# Reading the interface of a minibinder for a MarR family regulator

The target is a DNA-binding transcriptional regulator of the MarR family from Streptosporangiaceae, possibly a single domain of it. The site is mostly helical, with nonpolar patches among histidines and charged side chains.

Target sequence: MGWEQDLGEADRMWRTYIEMAKHLNSHLQQHLQREYDLSAADFEVLVRLTESKRREMPVAELAAATQWEKSRLSHQLTRMVQRGLVERVDTDDRRYPDVRLTDKGYAAINQAVPEHTKMVHALFIDVLGHERLAGFAEACADVLRTLDEHREHDCPL

Starting binder, 89 residues: SKKNLSSKRIVTALSFMIEMVERRIRNGDGNEEQLEEALAEVEALKAEAEAAGDDSEALQAIYERIKALGKKANNYFLKMLFSSVLAAI

Here is the predicted structure of the unmutated complex.
Amino acid sequence: MGWEQDLGEADRMWRTYIEMAKHLNSHLQQHLQREYDLSAADFEVLVRLTESKRREMPVAELAAATQWEKSRLSHQLTRMVQRGLVERVDTDDRRYPDVRLTDKGYAAINQAVPEHTKMVHALFIDVLGHERLAGFAEACADVLRTLDEHREHDCPL
Amino acid sequence: SKKNLSSKRIVTALSFMIEMVERRIRNGDGNEEQLEEALAEVEALKAEAEAAGDDSEALQAIYERIKALGKKANNYFLKMLFSSVLAAI
């Protein structure tokens, strides 16, 4: 009990946020996997590809967009190619191939997004309600701005 | 129609969206042309909301335009941002 009794209220609020985020994401992932046979990693890659021009993106850009290590992304893409969700495309740029969404991958993400959105509404958006959601979004934007500033200045923390 | 529309709520929600879109543009994350188009539309709507004040009819028209933009959005990021804006107002 020692260290928990010594923590301030802000530290307890932080732990509550961590627990909420962990459990919410775990629940959403379990739903995707159960209903659509998509992991959270599958979902993130597919979503980023729908946001790109011609649903195709250089692997290096996808790594930057996901903030994943190169080896992690490479292994994930290999599994997704095996499942027919994406394909590697040789381009005129011989150094790195593009990754492109297949018709199967496009169908999978389009089926999953509406239900994923409903779950986010039921478990987070509607729980908070209008005023708390707006306040939370503003707080998140503040933290994202701070993170961008730290990245830009090589924060020693 | 949406009840209880507030110029302050709309401006706040659209300011959040502007910041999120601007962040994507700064980071080179996504289709720049689509993001710049969305940014221009949302900035115009924010200015209209600021000018509308308590004008319920003007605020309702702005709400319907946000809804239409969300339906027409051509990527998941923008669709989710418009959905979040609609939920917050």

All structures and binding outcomes here are computed, and none is measured. Each round compares a variant with the reference, the best design so far, beginning with the starting binder.

## Round 1: p.Ile89Asn

What happens when p.Ile89Asn makes the binder's terminal residue polar?

Prediction: The variant scores about level with the reference and is not kept. The backbone hydrogen bond from Ile89 to target His130 disappears, as does packing of binder Phe16 against target Ala141 and binder Arg23 against target Asp148. Asn89 finds no lasting partner, suggesting that the terminus contributes little.

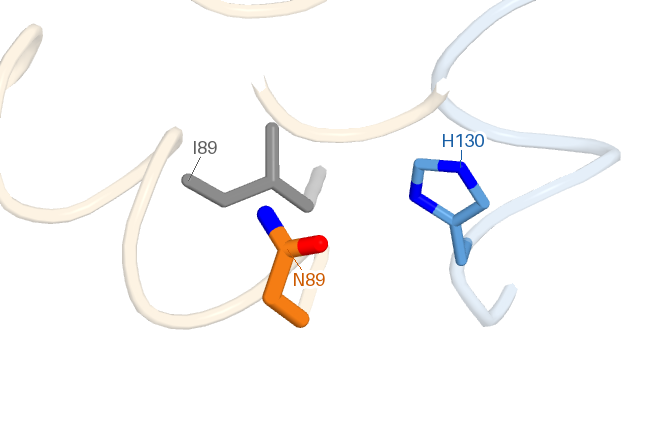
Binder p.Ile89Asn beside target His130, with the old side chain gray, the new one orange and target residues blue. These views use one predicted model apiece and draw its polar contacts as dashes; only those that persist from model to model count as bonds in the text.

## Round 2: p.Met80Tyr

How does an aromatic ring fare in binder helix 4, with p.Met80Tyr?

Prediction: The edit is predicted to impair binding and is dropped. Met80 rests against target Thr117, whereas the variant cannot be placed reliably. A flexible, nonpolar chain may fit here more easily than a rigid ring.

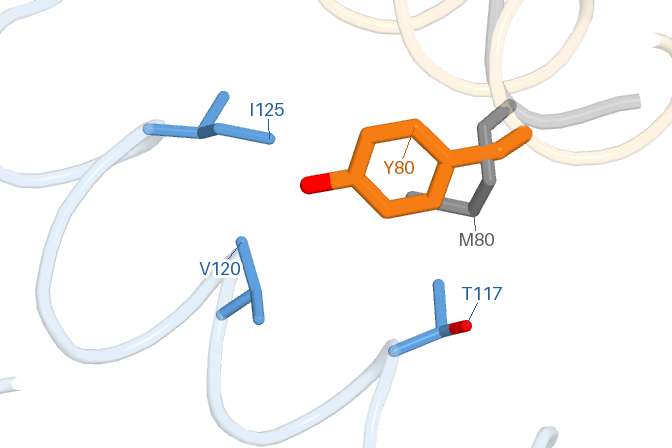
Binder p.Met80Tyr with target Thr117, Val120 and Ile125.

## Round 3: p.Met20Ala

What follows when p.Met20Ala shortens a side chain in binder helix 1?

Prediction: This scores below the reference, so Met20 stays. Methionine lies against target Ala141 and Leu144. The variant's placement is uncertain, but alanine is probably too short to cover that nonpolar patch.

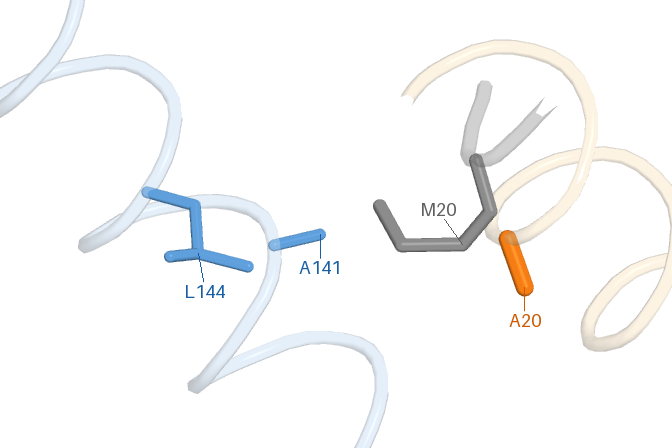
Binder p.Met20Ala with target Ala141 and Leu144.

## Round 4: p.Phe77Met

What does p.Phe77Met do by exchanging a ring for a flexible chain in helix 4?

Prediction: It brings a predicted loss and is set aside. Binder Phe77 leans on target Glu51 and makes a backbone hydrogen bond with it. The variant yields no dependable arrangement, though the ring may help position that backbone.

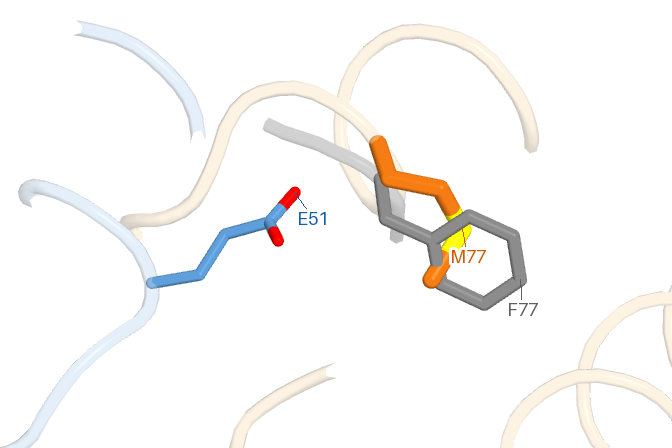
Binder p.Phe77Met with target Glu51.

## Round 5: p.Arg9Asn

How does the shorter, neutral side chain of p.Arg9Asn compare in helix 1?

Prediction: It is predicted to diminish binding, and Arg9 remains. The arginine lies against target His130 and hydrogen-bonds to it. Asparagine may lack the reach, although its own contacts are unresolved.

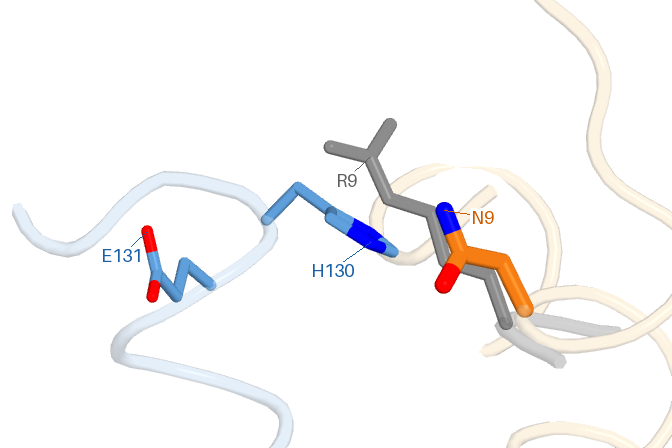
Binder p.Arg9Asn with target His130 and Glu131.

## Round 6: p.Phe77Lys

What if p.Phe77Lys puts a positive charge near target Glu51?

Prediction: The variant scores below the reference and is discarded. Lysine could in principle pair with glutamate, but no trustworthy complex emerges. Since methionine also falls short, the shape of Phe77 against Glu51 probably matters.

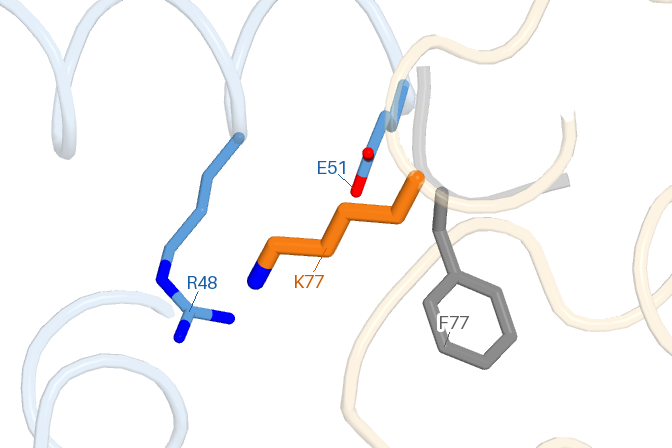
Binder p.Phe77Lys with target Arg48 and Glu51.

## Round 7: p.Met20Trp and p.Met80Gln

What comes of adding bulk with p.Met20Trp and polarity with p.Met80Gln?

Prediction: The pair gives a predicted loss, so both methionines stay. Tryptophan might crowd target Ala141 and Leu144, and glutamine might sit less well against target Thr117. The binding geometry is unclear, and neither edit can be blamed alone.

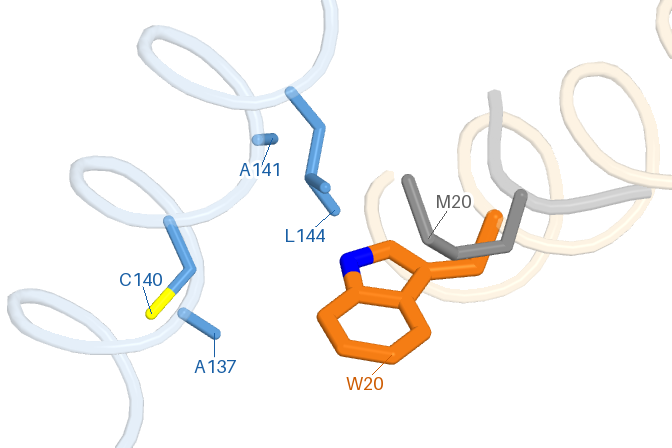
Binder p.Met20Trp with target Ala137, Cys140, Ala141 and Leu144.

## Round 8: p.Arg23Lys and p.Asn74Phe

How do p.Arg23Lys in helix 1 and p.Asn74Phe in a loop fare together?

Prediction: They are predicted to impair binding and are not retained. Binder Arg23 meets target Leu144 and forms a salt bridge with Asp148, despite the target's nearby Arg151. Binder Asn74 only grazes target Thr50. Lysine may bridge less well, or phenylalanine may be left exposed; the variant's position is uncertain and the effects are inseparable.

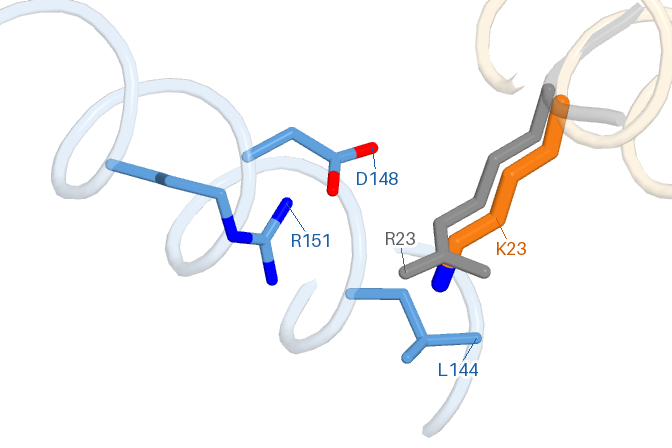
Binder p.Arg23Lys, overlaid on the earlier design's pose, with target Leu144, Asp148 and Arg151.

## Round 9: p.Asn27His

What does an imidazole ring do in helix 1, with p.Asn27His?

Prediction: The edit is predicted to improve binding, and this variant becomes the reference. Asn27 has no consistent partner, while His27 brushes target Asp148, and binder Arg9 loses its hydrogen bond to target His130. Histidine may offer the carboxylate a polar partner, though so light a contact explains little.

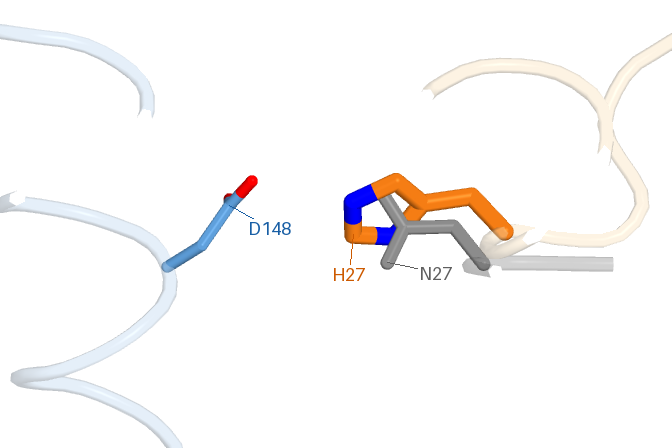
Binder p.Asn27His with target Asp148.

## Round 10: p.Glu19Asp

What happens when p.Glu19Asp keeps a helix 1 charge on a shorter chain?

Prediction: The result is a large predicted loss, so Glu19 stays. Glutamate runs alongside target Arg145 and forms a salt bridge with it. The variant has no reliable placement, but aspartate's shorter reach and lower helix propensity could both contribute.

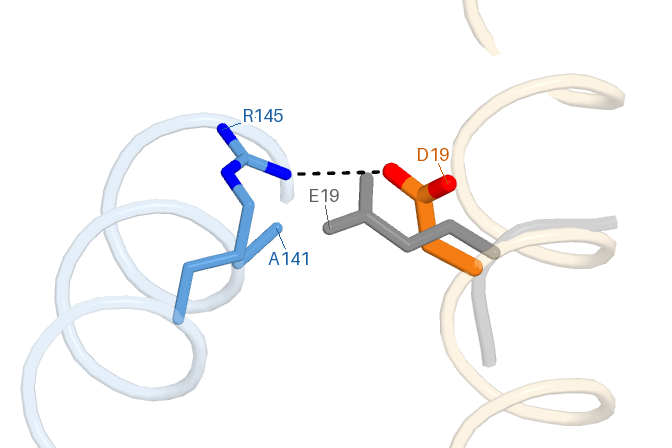
Binder p.Glu19Asp with target Ala141 and Arg145.

## Round 11: p.Ala87His

How does helix 4 respond to the larger side chain of p.Ala87His?

Prediction: The variant scores far below the reference and is dropped. Ala87 sits in light contact with target Ile125, His130 and Leu133. There may be no room for a polar ring, although the altered complex is too uncertain to show this.

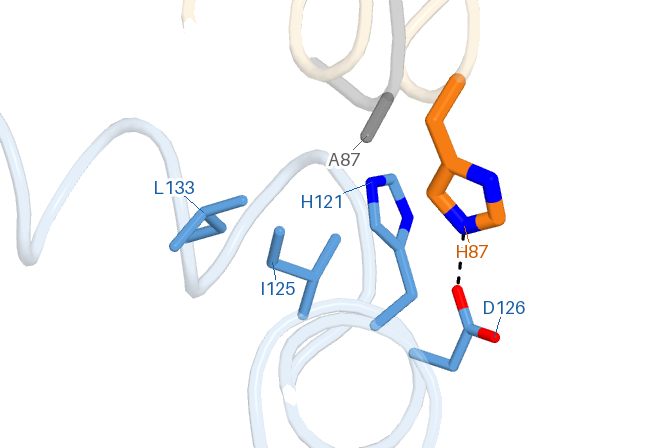
Binder p.Ala87His with target His121, Ile125, Asp126 and Leu133.

## Round 12: p.Tyr76Leu

What if p.Tyr76Leu makes an aromatic helix 4 position aliphatic?

Prediction: This is predicted to diminish binding sharply, and Tyr76 is retained. Its ring nestles against target Phe43, Val47 and Val113. Leucine's contacts cannot be assigned, but it probably covers this hydrophobic cluster less fully.

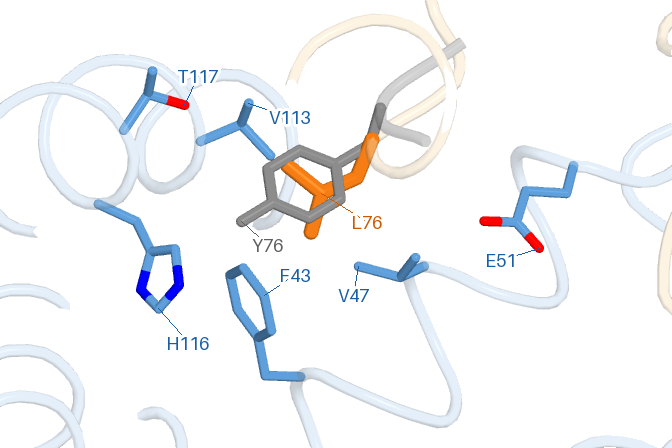
Binder p.Tyr76Leu with target Phe43, Val47, Glu51, Val113, His116 and Thr117.

## Round 13: p.Ala88Met

What follows when p.Ala88Met lengthens a side chain at the end of helix 4?

Prediction: A large predicted gain makes this the reference, with His27 carried along. Ala88 only skims target His130, Leu133 and Ala134, whereas Met88 settles onto Leu133, Ala134 and Ala137. The longer chain plausibly buries nonpolar surface that alanine leaves open. Binder Tyr76 also gains contact with target Glu51.

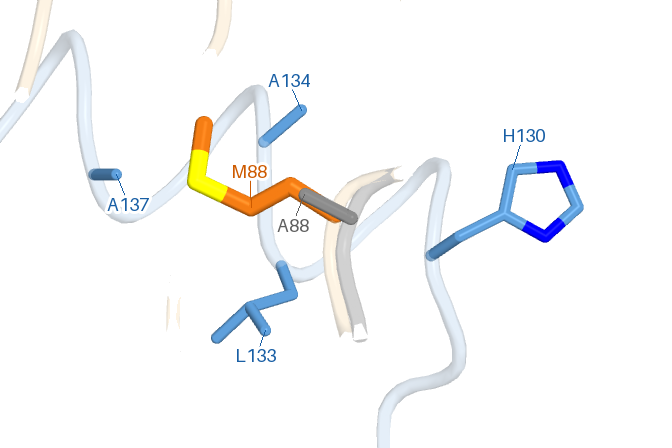
Binder p.Ala88Met with target His130, Leu133, Ala134 and Ala137.

## Round 14: p.Phe16His and p.Asn75Ile

What is the net effect of the more polar p.Phe16His in helix 1 and the less polar p.Asn75Ile in a loop?

Prediction: Together they score far below the reference, and neither is kept. Phe16 covers target Ala137 and Ala141, but His16 holds no stable contact. Ile75 meets target Glu51 as Asn75 does. New contacts from binder Glu19, Arg26 and Asp29 to target Arg145, Asp148 and Ala65, respectively, do not compensate. Lost hydrophobic packing is a likely cause, though neither edit is tested alone.

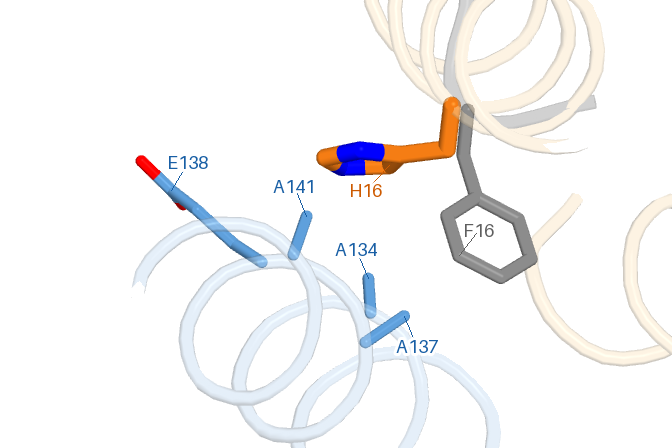
Binder p.Phe16His with target Ala134, Ala137, Glu138 and Ala141.

## Round 15: p.Lys79Tyr and p.Ser84Ile

What happens when p.Lys79Tyr and p.Ser84Ile make helix 4 more hydrophobic?

Prediction: The pair is predicted to boost binding, and both edits join the reference. Lys79 lacks a regular partner, while Tyr79 lies across target Val113 and Thr117. Ser84 grazes target Leu133, and Ile84 extends that light contact to His121 and Ile125. Binder Tyr76 gains a hydrogen bond to target His116. Broader coverage may explain the gain, which belongs to the edits jointly.

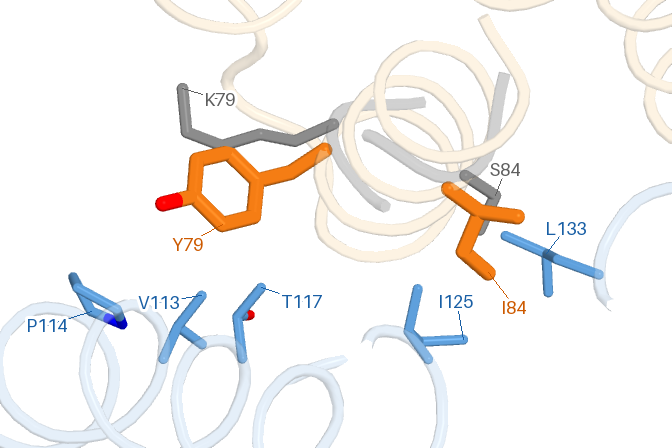
Binder p.Lys79Tyr and p.Ser84Ile with target Val113, Pro114, Thr117, Ile125 and Leu133.

## The resulting design

The best design carries p.Asn27His, p.Lys79Tyr, p.Ser84Ile and p.Ala88Met. It scores far above the start, and its interface is predicted with confidence.

Final sequence: SKKNLSSKRIVTALSFMIEMVERRIRHGDGNEEQLEEALAEVEALKAEAEAAGDDSEALQAIYERIKALGKKANNYFLYMLFSIVLAMI

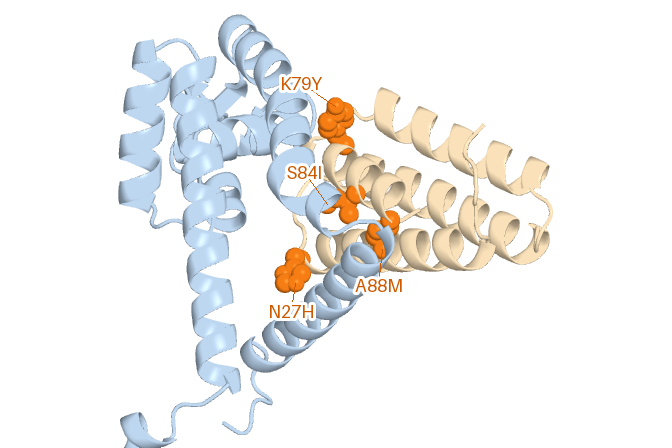
The whole final complex, with the target pale blue, the binder pale orange and side chains that differ from the start as orange spheres.

## What this target wants from a binder

The predictions favor nonpolar contact along binder helices 1 and 4. Helix 1 supplies Phe16 and Met20 over target Ala137, Ala141 and Leu144. Helix 4 supplies aromatic Tyr76 at target Phe43, Val47 and Val113, Phe77 beside Glu51, flexible Met80 at Thr117 and Val120, and long Met88 at Leu133, Ala134 and Ala137. Binder Tyr79 and Ile84 are favored as a pair.

The favored polar arrangement matches binder Glu19 with target Arg145, and binder Arg23 and His27 with target Asp148, while keeping binder Arg9 against target His130. Binder Arg24, Asp29 and Ser83 pair with target Glu51, Arg48 and His121, respectively, but remain untested.

The predictions disfavor shortening binder Arg9, Glu19 or Met20, removing the rings at 76 or 77, and placing tyrosine at 80 or histidine at 87. Even an edit that preserves charge or hydrophobicity can bring a predicted loss, so reach and shape appear to matter as well.